# Reshaping a minibinder for a polyketide cyclase-like protein

The target is a protein of the polyketide cyclase / dehydrase and lipid transport family, from the Bacteroidota/Chlorobiota group.

Target sequence: MKKIETQVVIESDISTVWNLLTDFEKHPDWNPFITSIQGEKAAGKFLSVSIKPPEGKGMTFKPVVLKFEPNKEFRWKGKLGIQGIFDGEHYFILEEVDNNQTKFIHGEKFSGILVYLMGNVLEKTKIGFELMNEALKKQSESLKTASVT

Starting binder, 67 residues: QFANFFDQLDLDSKDLREVARVLVKALAYLQQGRGAYADDDEEEEEEYEEMFEMLVKMLIKVLKKMQ

The target's site is largely hydrophobic. It spans the Leu80–Ile85 loop and the Ile113–Lys124 stretch, which runs from a loop into a helix, with Lys57 nearby.

All structures and binding outcomes here are computed, not measured. Every swap is in the binder, and each mutant is compared with the parent sequence, the best design so far.

## 1. Position 9

Problem: Would leucine 9 to methionine be expected to raise or lower binding?

Solution: Raise it, most likely, and the swap is kept. Both loop residues pack against the target's Leu117 and Met118, but flexible methionine may fit better. The binder's Phe6 also reaches the target's Met118, while its Gln8 loses a hydrogen bond to Lys124.

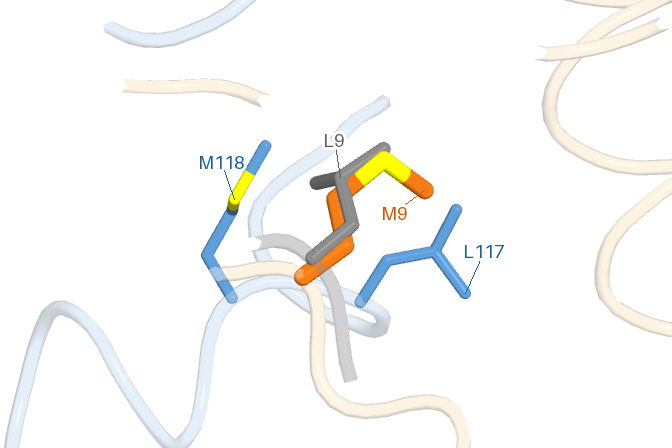
Leucine 9 to methionine beside Leu117 and Met118, with the old side chain gray, the new one orange and target residues blue. The close-ups each come from a single predicted structure, whose polar contacts are dashed; the discussion ignores those that don't recur across predictions.

## 2. Positions 4, 8 and 14

Problem: With asparagine 4 to lysine, glutamine 8 to asparagine and lysine 14 to glutamate, is less affinity predicted?

Solution: Yes, far less, and the mutant cannot be placed reliably. The original residues touch the target's Lys57, Asn120/Val121 and Tyr116, respectively. Lysine beside Lys57 may be repelled, but the swaps cannot be judged separately.

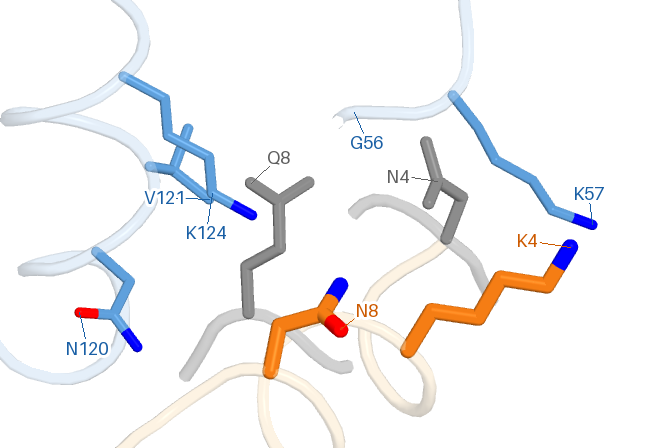
Glutamine 8 to asparagine and asparagine 4 to lysine, near the target's Lys57, Asn120 and Val121.

## 3. Position 6

Problem: Does phenylalanine 6 to isoleucine make the modelled association less stable?

Solution: Yes, much less, leaving no dependable binding arrangement. The ring in helix 1 lies against the target's Leu80, Leu114 and Met118. Shorter, branched isoleucine probably cannot fill that space.

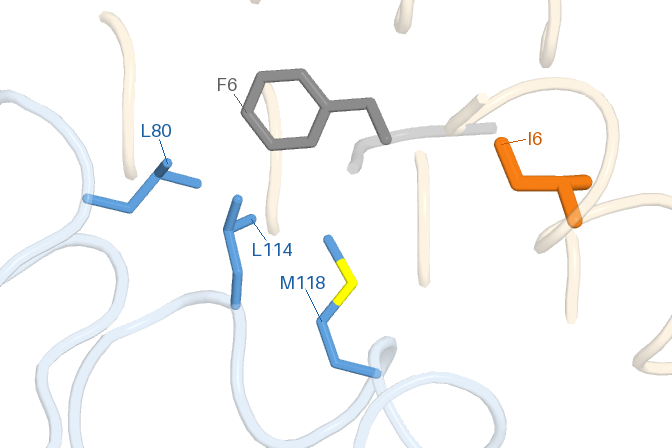
Phenylalanine 6 to isoleucine, overlaid on the parent pose by the target's Leu80, Leu114 and Met118.

## 4. Positions 2, 4 and 10

Problem: Would phenylalanine 2 to glutamate, asparagine 4 to phenylalanine and aspartate 10 to glutamate raise or lower predicted binding?

Solution: Lower it sharply, with no clear pose. In the parent sequence, Phe2 covers the target's Leu80 and Gly81, Asn4 meets Lys57, and Asp10 bonds backbone to backbone with Leu117. Charge on the Leu80 patch is one plausible cost.

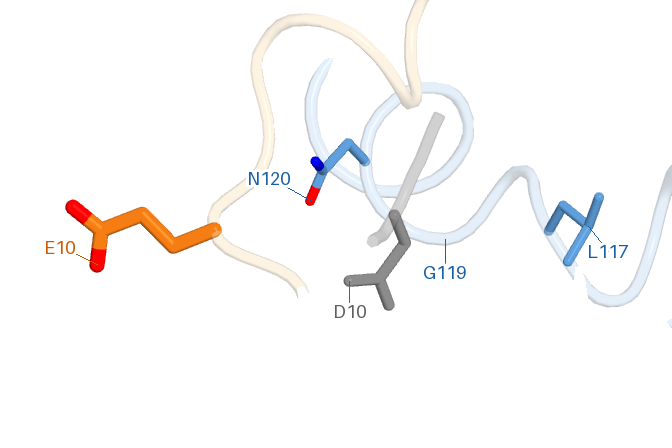
Aspartate 10 to glutamate, overlaid on the parent pose by the target's Leu117, Gly119 and Asn120.

## 5. Positions 18 and 22

Problem: Is the mutant with glutamate 18 to aspartate and valine 22 to isoleucine predicted to retain less affinity?

Solution: No, it holds more, and both helix 2 swaps carry forward. Position 18 lets go of the target's Tyr116, while Ile22 reaches it and keeps valine's contacts with Ile113 and Leu117. The extra carbon may improve packing, though neither swap is tested alone.

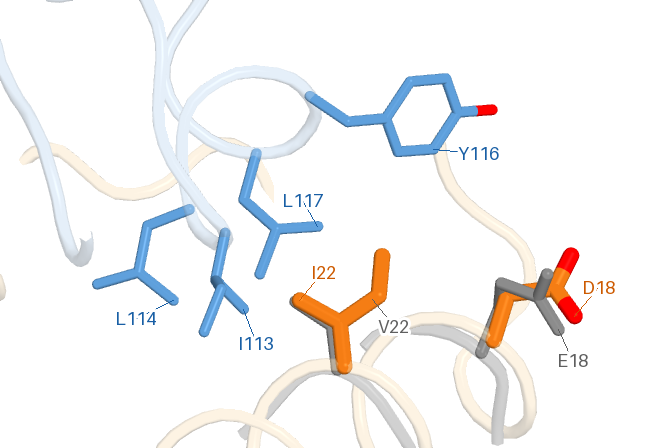
Valine 22 to isoleucine and glutamate 18 to aspartate, near the target's Ile113, Tyr116 and Leu117.

## 6. Positions 29 and 47

Problem: Do tyrosine 29 to asparagine and glutamate 47 to arginine destabilize the predicted association?

Solution: Yes, greatly, and the pose becomes uncertain. Tyr29 spreads over the target's Gln83, Gly84, Ile85 and Ile113 and hydrogen-bonds to the Gln83 backbone, whereas Glu47 only grazes Gly81. Losing the ring seems the likelier cause.

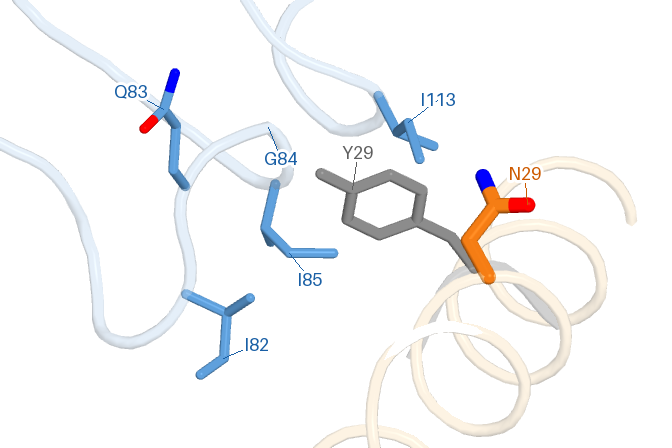
Tyrosine 29 to asparagine, overlaid on the parent pose by the target's Gln83, Ile85 and Ile113.

## 7. Positions 2 and 8

Problem: Would phenylalanine 2 to isoleucine and glutamine 8 to lysine be expected to raise or lower binding?

Solution: Lower it, most likely. Ile2 only brushes the target's Leu80 and Gly81, which the ring covers well. Lys8 loses glutamine's backbone hydrogen bond to the target's Asn120 and hardly meets Val121. Either change could loosen helix 1's hold.

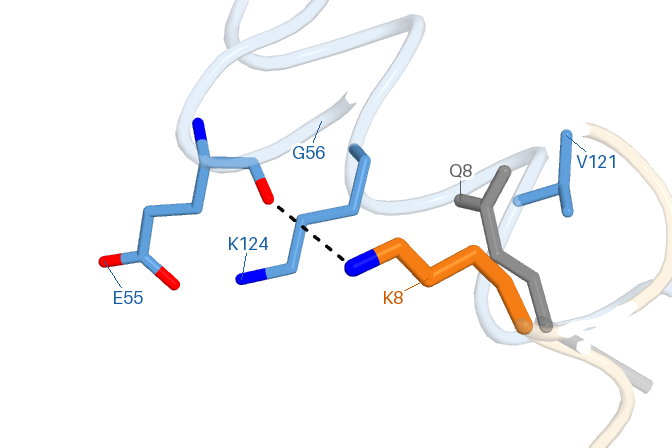
Glutamine 8 to lysine, near the target's Glu55, Gly56, Val121 and Lys124.

## 8. Positions 6, 30 and 37

Problem: With phenylalanine 6 to leucine, leucine 30 to phenylalanine and tyrosine 37 to valine, is less affinity predicted?

Solution: Yes, far less, with no trustworthy placement. In the parent sequence, Phe6 contacts the target's Leu114, Leu30 sits on Ile82 and Ile85, and Tyr37 has no consistent partner. Removing one ring could leave a gap, while adding another could crowd the isoleucines.

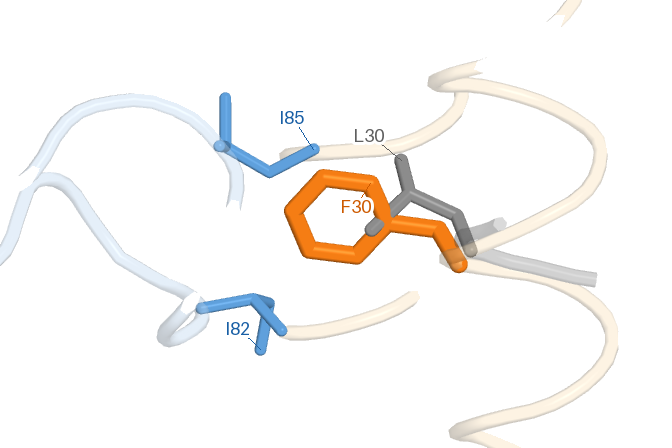
Leucine 30 to phenylalanine, overlaid on the parent pose by the target's Ile82 and Ile85.

## 9. Position 47

Problem: Does glutamate 47 to glutamine make the modelled association less stable?

Solution: No, it becomes more stable, and the swap stays. This helix 3 position now settles against the target's Gly81, perhaps because a neutral amide is easier to bury than a charge. The binder's Asp10 also gains packing on the target's Leu117 and Met118 and a hydrogen bond to the Gly119 backbone.

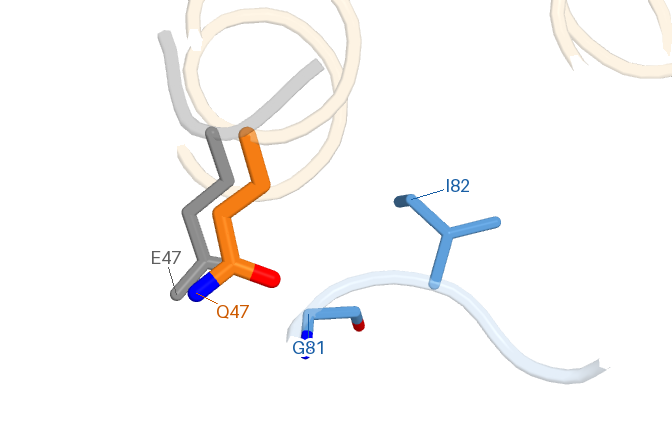
Glutamate 47 to glutamine, beside the target's Gly81 and Ile82.

## 10. Positions 10 and 26

Problem: Would aspartate 10 to glutamine and alanine 26 to valine raise or lower predicted binding?

Solution: Lower it steeply, leaving the pose unresolved. Asp10 hydrogen-bonds to the target's Leu117, Gly119 and Asn120, a geometry that longer glutamine may miss. Ala26 sits at the fringe of the target's Ile85, Ile113 and Leu114, where valine might not fit.

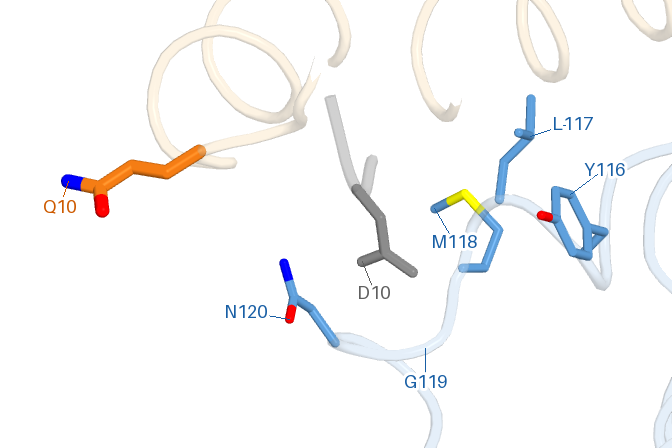
Aspartate 10 to glutamine, overlaid on the parent pose by the target's Tyr116–Asn120.

## 11. Position 6

Problem: Is the phenylalanine 6 to tyrosine mutant predicted to retain less affinity?

Solution: Yes, it retains less. Tyr6 fails to hold phenylalanine's contact with the target's Leu114, and the binder's Asp10 loses some grip on Leu117–Gly119. The added hydroxyl probably suits these nonpolar surroundings poorly.

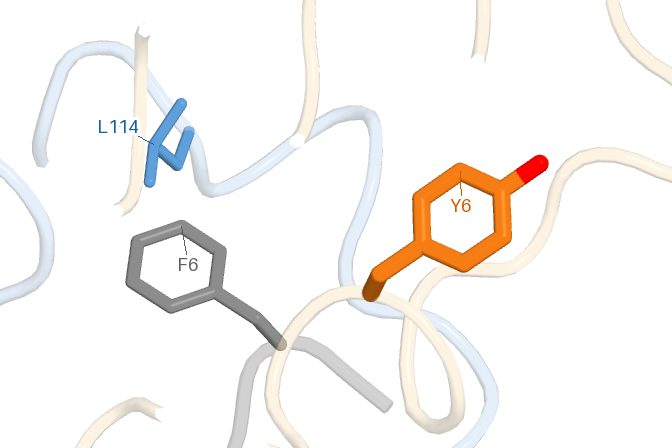
Phenylalanine 6 to tyrosine, beside the target's Leu114.

## 12. Position 10

Problem: Does aspartate 10 to tyrosine destabilize the predicted association?

Solution: Yes, it does. The backbone bond to the target's Leu117 survives, but the packing and the hydrogen bonds to Gly119 and Asn120 vanish. A bulky ring apparently cannot replace a short carboxylate that accepts hydrogen bonds from the target's backbone.

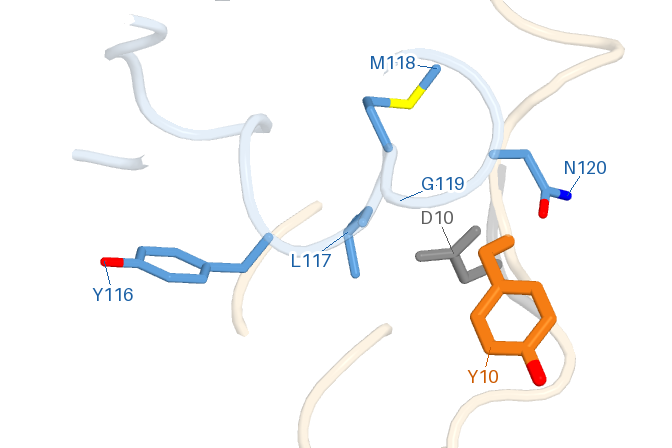
Aspartate 10 to tyrosine, beside the target's Tyr116–Asn120.

## 13. Positions 4, 25 and 48

Problem: Would asparagine 4 to aspartate, lysine 25 to arginine and tyrosine 48 to tryptophan be expected to raise or lower binding?

Solution: Raise it, most likely, and all three enter the parent sequence. Asp4 adds a hydrogen bond to the backbone of the target's Lys57, whose charge it complements. Arg25 and Trp48 keep their predecessors' partners, the target's Ile113 and Ile82, perhaps covering them more broadly. No single swap can claim the gain.

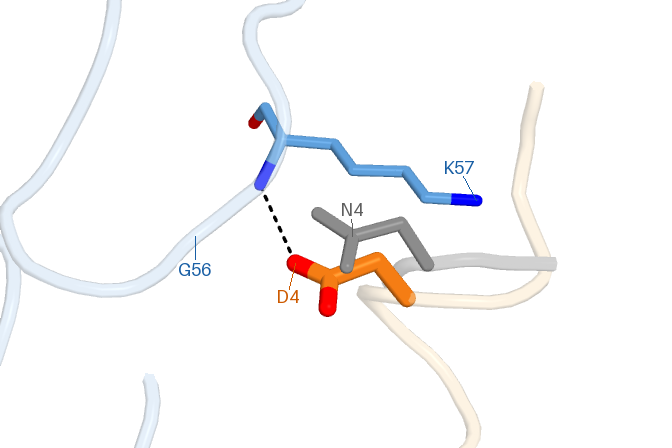
Asparagine 4 to aspartate, beside the target's Gly56 and Lys57.

## 14. Position 6

Problem: In this updated parent sequence, does phenylalanine 6 to tyrosine leave less predicted affinity?

Solution: Yes, it leaves less. Contact with the target's Leu114 again lapses, and the binder's Asp10 slips along Leu117–Gly119. The repeat suggests a local dislike of the hydroxyl.

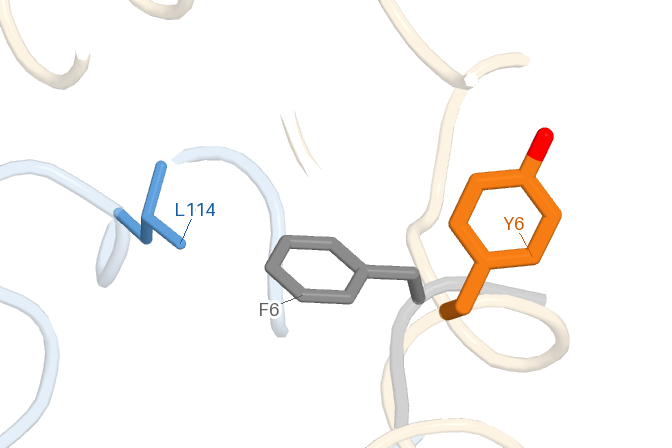
Phenylalanine 6 to tyrosine, with the target's Leu114.

## 15. Position 19

Problem: Does valine 19 to aspartate make the modelled association less stable?

Solution: Yes, it becomes less stable. Both residues touch the target's Leu117, but aspartate presses a charge against hydrocarbon, probably at the cost of shedding water. The binder's Asp10 also loses its bond to the target's Asn120 backbone, and Lys14 stops packing on Tyr116.

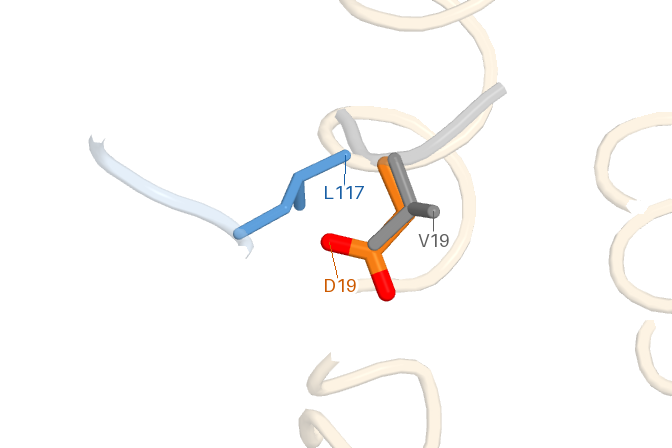
Valine 19 to aspartate, beside the target's Leu117.

## 16. Positions 6 and 51

Problem: Would phenylalanine 6 to tyrosine with methionine 51 to leucine raise or lower predicted binding?

Solution: Lower it, most likely. Leu51 keeps methionine's contacts with the target's Leu80 and Ile85 and adds Ile82. Tyr6, however, leaves the target's Leu114 and the binder's Asp10 loosens, as with tyrosine alone, which points to position 6.

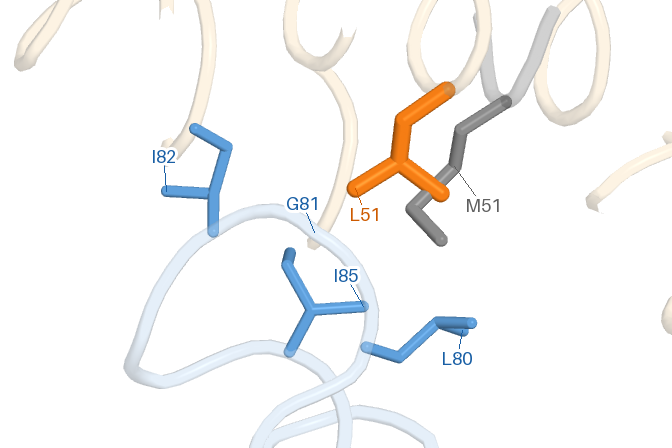
Methionine 51 to leucine, among the target's Leu80, Ile82 and Ile85.

## 17. Positions 6 and 14

Problem: With phenylalanine 6 to tyrosine and lysine 14 to histidine, is less affinity predicted?

Solution: Yes, less. His14 keeps the hydrogen bond and packing with the target's Tyr116, adds Leu117, and removes a like-charge pairing with the target's Lys2. Tyr6 here touches the target's Leu80 and Leu114, so these local contacts do not explain the decline. The hydroxyl may still be costly, and the binder's Asp10 again loses packing on Leu117 and Met118.

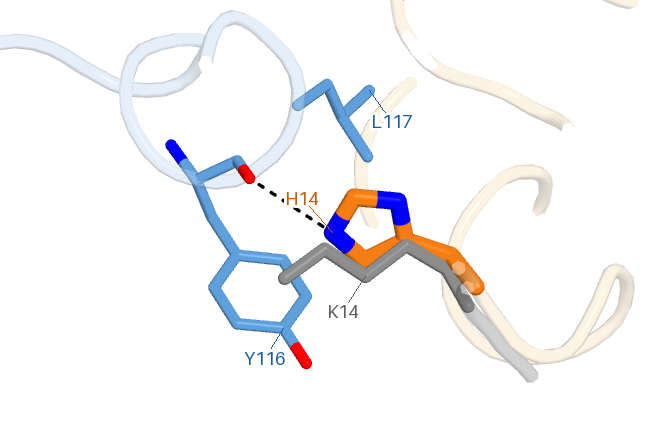
Lysine 14 to histidine, beside the target's Tyr116 and Leu117.

## 18. Position 51

Problem: Does methionine 51 to leucine alone destabilize the predicted association?

Solution: No, stability is about the same, and methionine stays. Leucine adds the target's Ile82 to the existing Leu80 and Ile85 contacts without evident benefit. Either hydrophobic side chain seems adequate here.

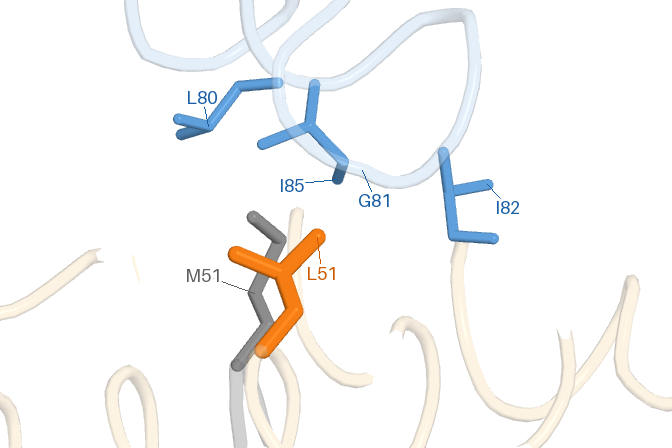
Methionine 51 to leucine, with the target's Leu80, Gly81, Ile82 and Ile85.

## 19. Position 10

Problem: Would aspartate 10 to valine be expected to raise or lower binding?

Solution: Lower it, by a wide margin. Valine merely skims the target's Leu117, and aspartate's hydrogen bonds all disappear, including the backbone one that tyrosine preserves. That loss may explain the steeper fall, which a new salt bridge from the binder's Asp4 to the target's Lys57 does not offset.

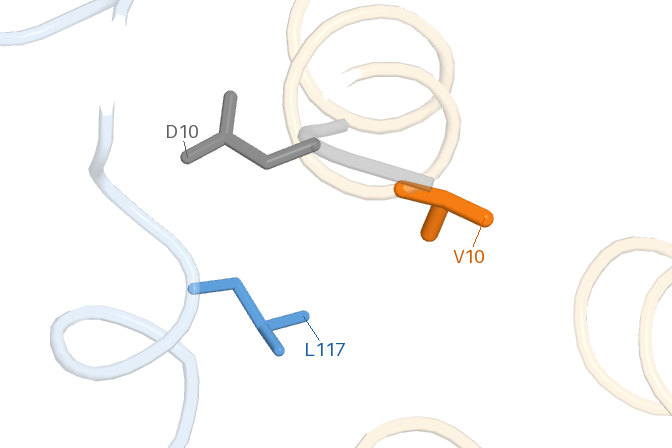
Aspartate 10 to valine by the target's Leu117, with the old binder overlaid on the new pose.

## What the target wants

The best design is mutant 13, predicted to bind far better than the start and with a confidently modelled interface. It carries Asp4, Met9, Asp18, Ile22, Arg25, Gln47 and Trp48.

Final sequence: QFADFFDQMDLDSKDLRDVARILVRALAYLQQGRGAYADDDEEEEEQWEEMFEMLVKMLIKVLKKMQ

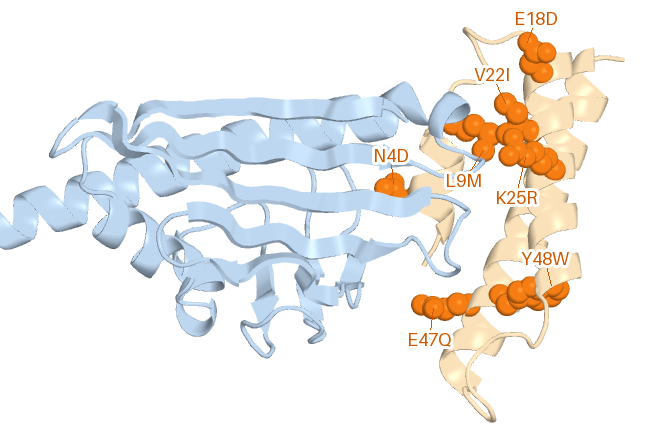
The final complex, with the target pale blue, the binder pale orange and side chains that differ from the start as orange spheres.

The predictions favor broad hydrophobic cover. The binder's Phe2, Phe5 and Phe6 lie over the target's Leu80, Leu114 and Met118, while Met9, Val19 and Ile22 surround Leu117. Tyr29, Leu30, Trp48 and methionine or leucine at 51 cover the target's Leu80–Ile85 loop, with neutral Gln47 preferred to glutamate there.

Among polar residues, they favor the short aspartate at 10, bonded to the target's Leu117, Gly119 and Asn120. Asp4 beside the target's Lys57 also belongs to the best design, though its separate contribution is unknown.

They argue against replacing Asp10, trading Phe6 for tyrosine or a branched side chain, and putting aspartate at 19. Removing the rings at 2 and 29 also looks risky, though that evidence comes only from combined swaps.